Side chain substitutions in a nanobody against a DUF2285 protein

The target is a DUF2285 domain-containing protein from an unclassified Mesorhizobium.

Target sequence, possibly one domain of the protein: MKPGLLEEVPWSDDSMTVYDKENYTIYLQILDACADNATIEEMAELILGIDPALEPVRARNAVRSHIDRANWMVTTGSKHLFAG

Starting nanobody, numbered sequentially rather than by an antibody scheme: QVQLVESGGGLVQAGGSLRLSCAASGRIFRFITMGWFRQAPGKEREFVAAINRRGDSTYYADSVKGRFTISRDNAKNTVYLQMNSLKPEDTAVYYCAASKRFSAKAIRPEDYDYWGQGTQVTVSS

In silico complex, binder last:
Amino acid sequence: MKPGLLEEVPWSDDSMTVYDKENYTIYLQILDACADNATIEEMAELILGIDPALEPVRARNAVRSHIDRANWMVTTGSKHLFAG
Amino acid sequence: QVQLVESGGGLVQAGGSLRLSCAASGRIFRFITMGWFRQAPGKEREFVAAINRRGDSTYYADSVKGRFTISRDNAKNTVYLQMNSLKPEDTAVYYCAASKRFSAKAIRPEDYDYWGQGTQVTVSS
């Protein structure tokens, strides 16, 4: 896994976290990959730096948590960013 | 780590053709967007063409559309730029670049994370 990344994204329902501010480009890459129909394995390896053959469970968990946070950022989170 | 090495540059007469190659090393080549940029003396580096990781989406600068074709061979970790109907204004150092972006619409130099050393293309009149 690339330095500074976490398997489980820290979550806040009301604001951006420190992790979000430091890693928002990861979320953009995740959204870009999802729009291109990339697989979980492709996102794990290219975006998060996890070898999906060696660590398949870690790869799935990390990609899933980042997808969930990236989707929050585009939907619910954008309302908080623009409201403040 | 990704290393990019361009080849195939040279001197060619106007109206001629050249094929540039970019050999990429590193495990992640199959998962990234590849592009070609060029820089003429005294000018800023400009976008030429890009191709996504699957090779099924391409994007070209208006100045080269219909004359240049980008392609890739993921089995050989190589991207190509076929340049036809060359003009003197195509004279430049051509750079291969790789991006962690999935979209071939990555047209800015700052969208690209890895760069080759460049290969000179000179088109004489």

Every structure and effect described here is a computed prediction, not a measurement.

The first candidate is R54L, in the nanobody's CDR2 loop, where Arg54 hydrogen bonds to the backbone of target Asp36 and Asn37. Would it outcompete the starting design?

Result: No, it is predicted to lose. The leucine variant finds no reliable placement on the target, possibly because a hydrocarbon side chain cannot donate those hydrogen bonds. The starting sequence remains the working design.

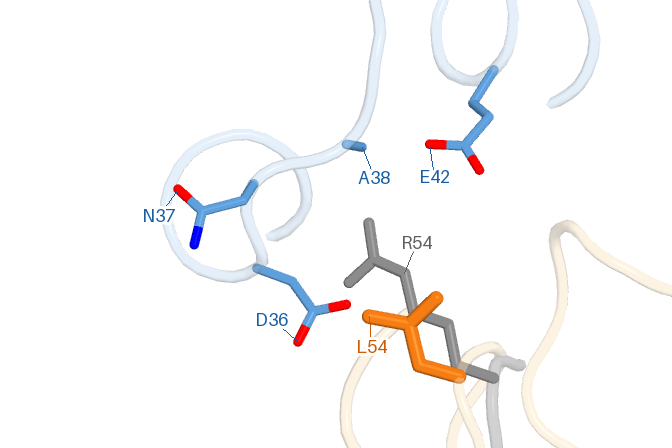
R54L beside target Asp36, Asn37, Ala38 and Glu42, with the old side chain gray, the new one orange and target residues blue. Only one of the repeated predictions is pictured each time, with dashes for its possible hydrogen bonds; the text goes by what most predictions agree on, which may be fewer bonds.

In CDR3, the nanobody's Arg101 forms a salt bridge with target Asp32. How should R101F rank against the working design?

Result: Above it in predicted binding, so R101F is carried forward. Phe101 lies against Leu28, Gln29 and Asp32 on a target helix. The nanobody's Lys100 gains a backbone hydrogen bond to Gln29, while a few other contacts lapse. A broad ring probably covers this helical surface well enough to outweigh the lost charge pair.

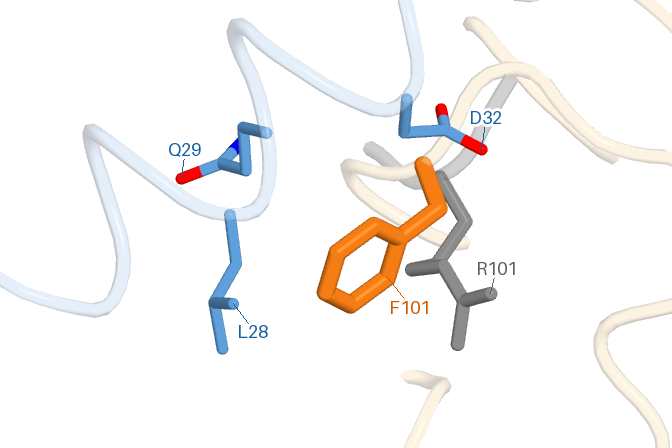
R101F with target Leu28, Gln29 and Asp32.

The next candidate combines K100Y and S103D in CDR3, where Lys100 and Ser103 make backbone hydrogen bonds to target Gln29 and Asp32, respectively. Should this pair be avoided?

Result: Yes, predicted binding drops sharply, and no dependable arrangement of the complex emerges. Asp103 may be repelled by target Asp32, or the tyrosine may fit poorly, but the two effects cannot be separated.

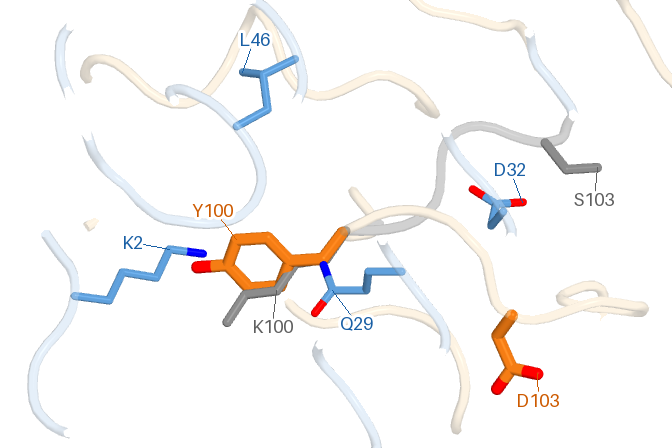
K100Y and S103D laid onto the earlier design's pose, with target Lys2, Gln29, Asp32 and Leu46.

Phe31 in CDR1 touches target Glu42 and Leu46 in the starting complex, but has no consistent partner in the working design. Would an F31L candidate outcompete that design?

Result: Yes, by a wide predicted margin, and F31L is kept. Leu31 nestles against target Glu42, Glu45 and Leu46. Among other changes, the nanobody's Arg27, Ile28 and Lys100 now reach target Asp51, Glu45 and Leu46, respectively. The smaller, branched side chain may let CDR1 settle closer to the helix.

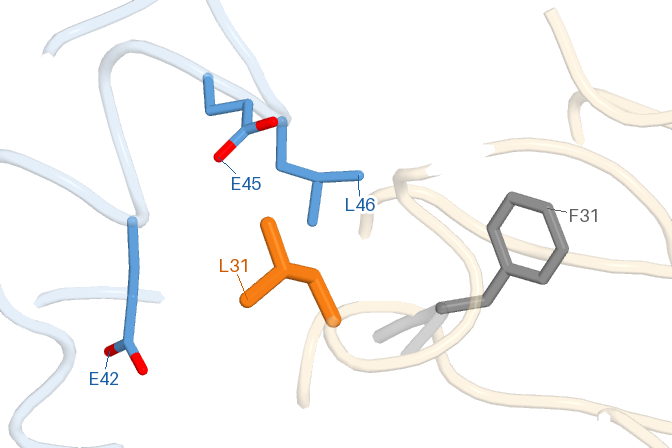
F31L with target Glu42, Glu45 and Leu46, the old binder laid onto the new pose.

Arg27 in CDR1 now makes salt bridges with target Glu45 and Asp51. Where should R27G rank against the working design?

Result: About level in predicted binding, so Arg27 stays. Glycine only grazes target Glu45, which suggests that those salt bridges add little, as often happens with charge pairs exposed to water.

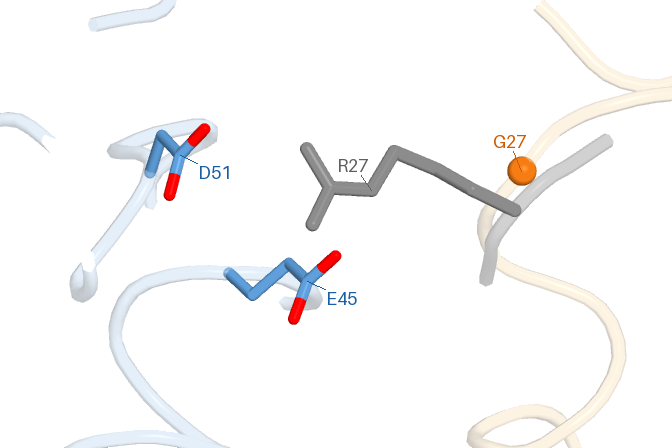
R27G with target Glu45 and Asp51.

F101Q replaces the CDR3 ring that rests on target Leu28, Gln29 and Asp32. Is this a substitution to avoid?

Result: Yes, modelled binding falls steeply, and the nanobody's position becomes uncertain. A flexible, polar glutamine probably cannot supply the ring's flat packing surface.

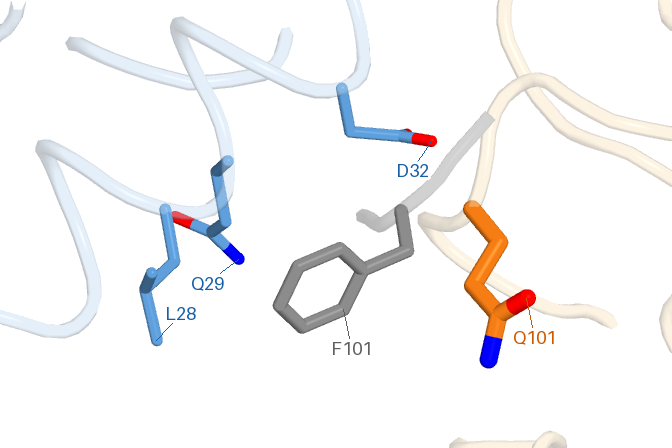
F101Q with target Leu28, Gln29 and Asp32.

Another candidate pairs R30K with F101Y. Arg30 in CDR1 forms a salt bridge with target Glu45, while the nanobody's Phe101 covers target Leu28, Gln29 and Asp32. Would this candidate outcompete the working design?

Result: Plausibly not; they look evenly matched in the prediction, and neither substitution is kept. Lys30 has no lasting contact, while Tyr101 covers the same residues as phenylalanine. Unless the effects cancel, either ring seems acceptable and the salt bridge dispensable.

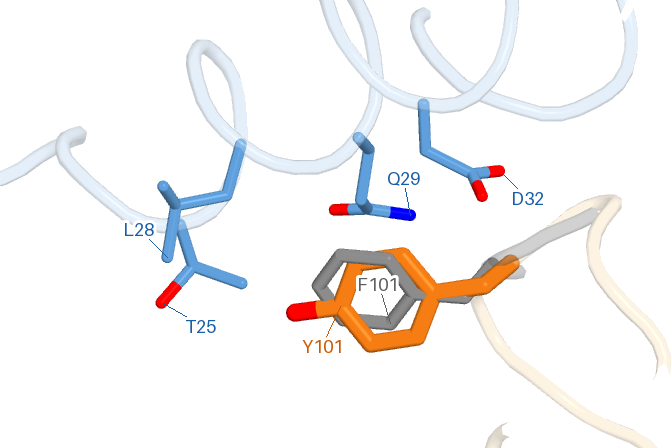
F101Y with target Thr25, Leu28, Gln29 and Asp32.

I28D and L31E change CDR1 together. Ile28 leans on target Glu45 and Leu46, and Leu31 touches these along with Glu42. How should the pair rank against the working design?

Result: Far below it in expected binding. Neither new residue keeps hold of the target. Carboxylates are likely a poor match for a leucine surrounded by glutamates, though either substitution could account for most of the loss.

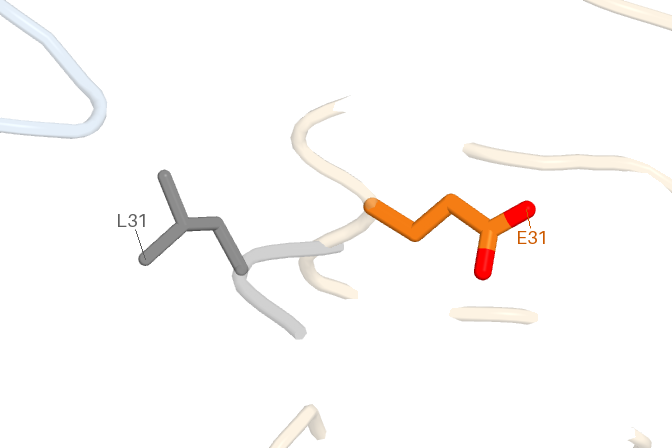
L31E, the old binder laid onto the new pose, with no target residue near enough to draw.

R30Y replaces the CDR1 arginine paired with target Glu45, and the accompanying A106V changes a CDR3 alanine with no regular target contact. Should this combination be avoided?

Result: No, it boosts predicted binding, and both substitutions join the working design. Tyr30 only brushes target Glu45, and Val106 finds no stable partner. The nanobody's Arg27 and Leu31 lose contact with target Asp51 and Glu45, respectively. These contacts do not explain the gain, and neither substitution can be credited alone.

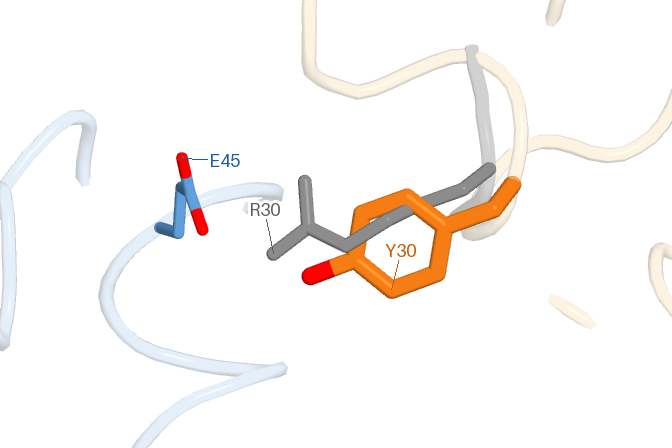
R30Y with target Glu45.

Ser103 in CDR3 hydrogen bonds through its backbone to target Asp32. Would S103G beat the working design for the target?

Result: No, it is expected to lose heavily. The backbone bond survives, but the nanobody shifts, taking its Leu31 off target Glu42 and Leu46 and breaking its Arg53 salt bridge to target Asp36. Glycine's extra flexibility may leave the loop less able to hold its shape.

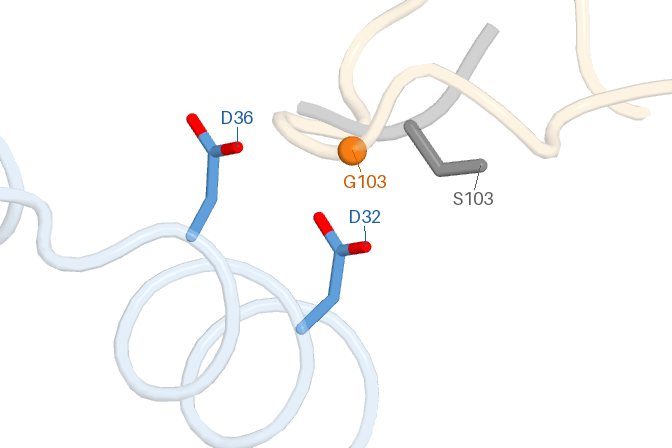
S103G with target Asp32 and Asp36.

Phe102 in CDR3 sits among target Ala33, Asp36, Ala38 and Leu46, with its backbone hydrogen bonded to Asp32. Where should F102Y stand against the working design?

Result: Far below it in computed binding. Tyr102 keeps the same partners, and the nanobody's Phe101 merely loses touch with target Thr25, so the contacts hardly explain the drop. One possibility is that the added hydroxyl is costly to bury in a snug, partly nonpolar site.

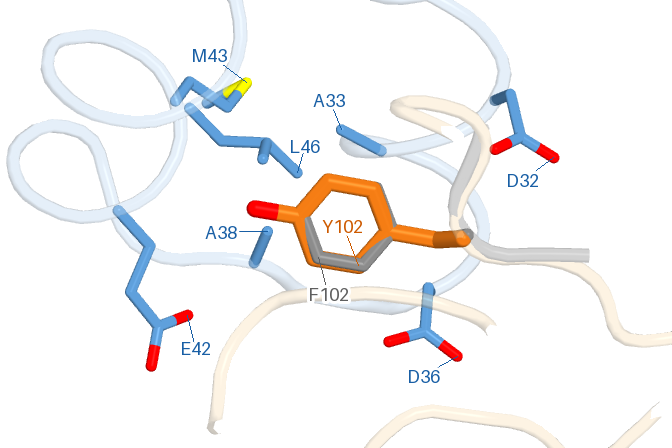
F102Y with target Asp32, Ala33, Asp36, Ala38, Glu42, Met43 and Leu46.

In the working design, Phe101 now spans target Thr25, Leu28, Gln29 and Asp32. Should F101V be avoided?

Result: Yes, predicted binding is much weaker. Val101 scarcely reaches target Asp32, and the nanobody moves, pulling its Leu31 away from target Glu42 and Leu46. Together with the arginine, glutamine and tyrosine results, this suggests that the position needs an aromatic ring's breadth, and that being hydrophobic is not enough.

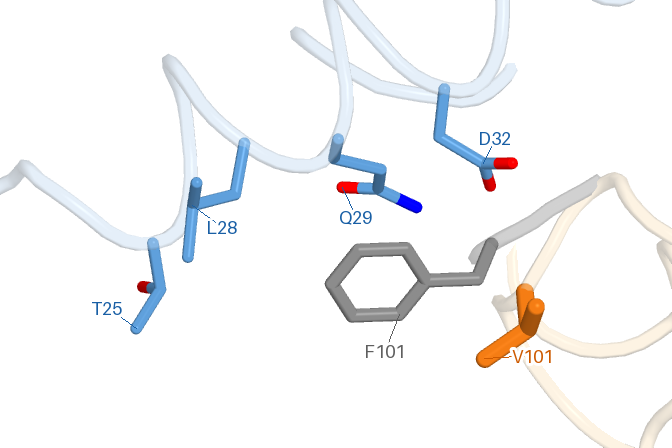
F101V with target Thr25, Leu28, Gln29 and Asp32.

Arg54 in CDR2 now holds target Asp36 by both a salt bridge and a hydrogen bond to its backbone. Would R54K outcompete the working design?

Result: No, it is predicted to fall far behind. Lysine keeps the charge but makes only glancing contact with Asp36. Since leucine also loses here, the likely requirement is arginine's guanidinium group, which reaches farther and donates hydrogen bonds across a wider span.

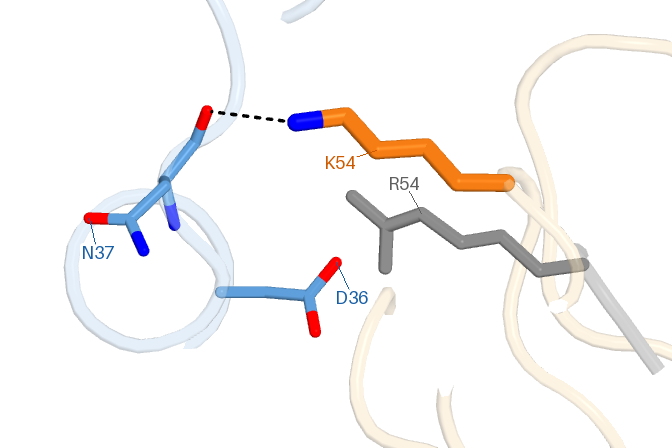
R54K with target Asp36 and Asn37.

L31F restores the original CDR1 residue where Leu31 rests against target Glu42 and Leu46. How should it rank against the working design?

Result: Far lower in modelled binding. Phe31 touches Glu42 but misses Leu46. This mirrors the earlier F31L result and suggests that the fit between the two leucines matters.

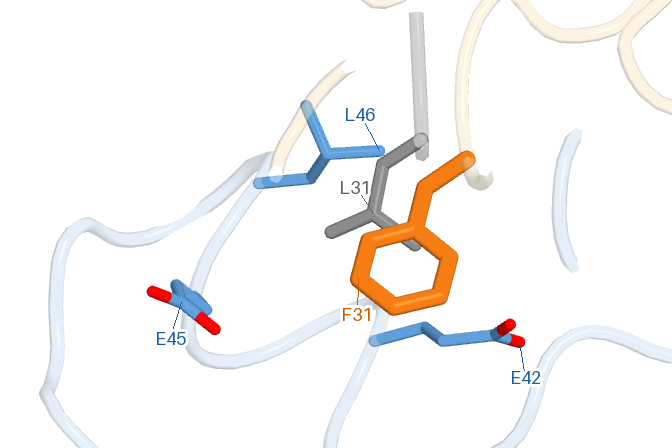
L31F with target Glu42, Glu45 and Leu46.

L31Y puts tyrosine in place of the same leucine beside target Glu42 and Leu46. Is it one to avoid?

Result: Yes, expected binding drops greatly. Like phenylalanine, tyrosine keeps only the Glu42 contact. A rigid ring seems to be a poor shape for this spot, with or without a hydroxyl.

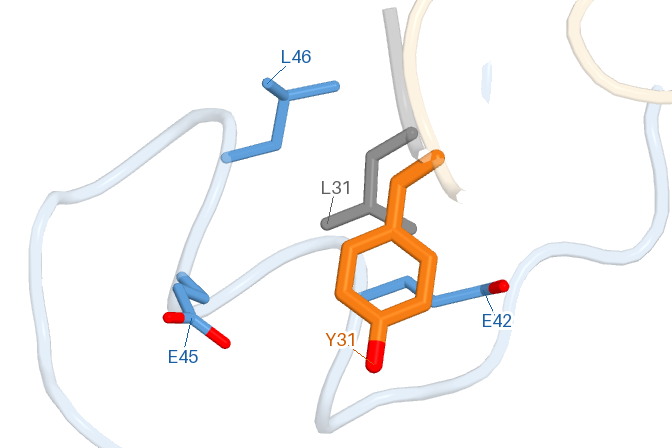
L31Y with target Glu42, Glu45 and Leu46.

Arg53 in CDR2 forms salt bridges with target Asp36 and Glu42. Would R53F win out over the working design?

Result: No, the prediction has it losing by a large margin. Phe53 meets target Leu46 in a shifted complex, and the nanobody's Ile28 and Leu31 lose their helix contacts while its Phe29 picks up new ones. The salt bridges probably help set the nanobody's orientation.

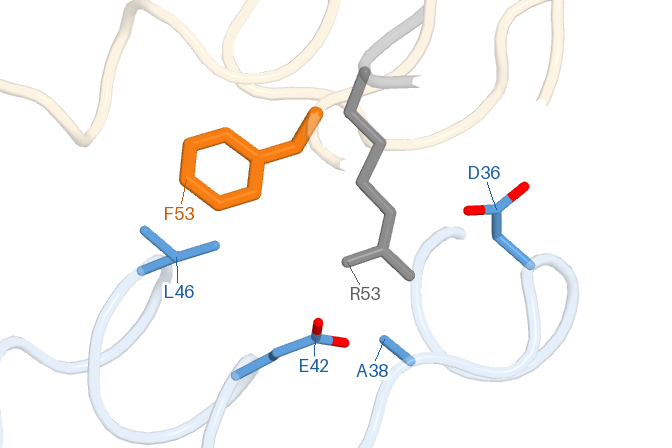
R53F with target Asp36, Ala38, Glu42 and Leu46.

The best design overall carries R30Y, F31L, R101F and A106V. It is predicted to bind far better than the starting nanobody, and its interface is modelled with confidence.

Final sequence: QVQLVESGGGLVQAGGSLRLSCAASGRIFYLITMGWFRQAPGKEREFVAAINRRGDSTYYADSVKGRFTISRDNAKNTVYLQMNSLKPEDTAVYYCAASKFFSAKVIRPEDYDYWGQGTQVTVSS

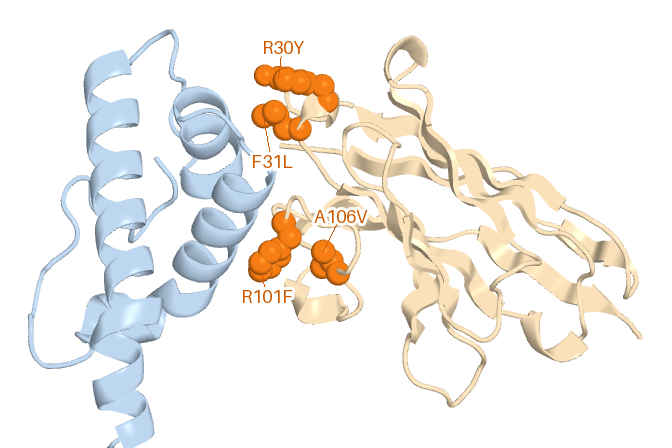
The final complex, with the target pale blue, the nanobody pale orange and side chains that differ from the start as orange spheres.

The predictions favor a binder that combines closely fitted nonpolar side chains with well-placed arginines. In CDR3, that means an aromatic ring at 101 lying across target Thr25, Leu28, Gln29 and Asp32, and phenylalanine at 102 among target Ala33, Asp36, Ala38 and Leu46. Serine is preferred to glycine at 103, where the backbone bonds to target Asp32. In CDR1, leucine at 31 suits target Glu42 and Leu46. In CDR2, Arg53 pairs with target Asp36 and Glu42, and Arg54 also grips Asp36. The salt bridges from the nanobody's positions 27 and 30 appear optional.

The same predictions argue against aromatic rings at 31, valine or glutamine at 101, tyrosine at 102, and giving up either CDR2 arginine, even for lysine at 54. Both candidates that bring acidic residues toward this already acidic surface also fare much worse, though each contains two substitutions. At the central positions, the target appears to reward a particular shape and hydrogen bonding pattern, so even a conservative substitution can carry a large predicted cost.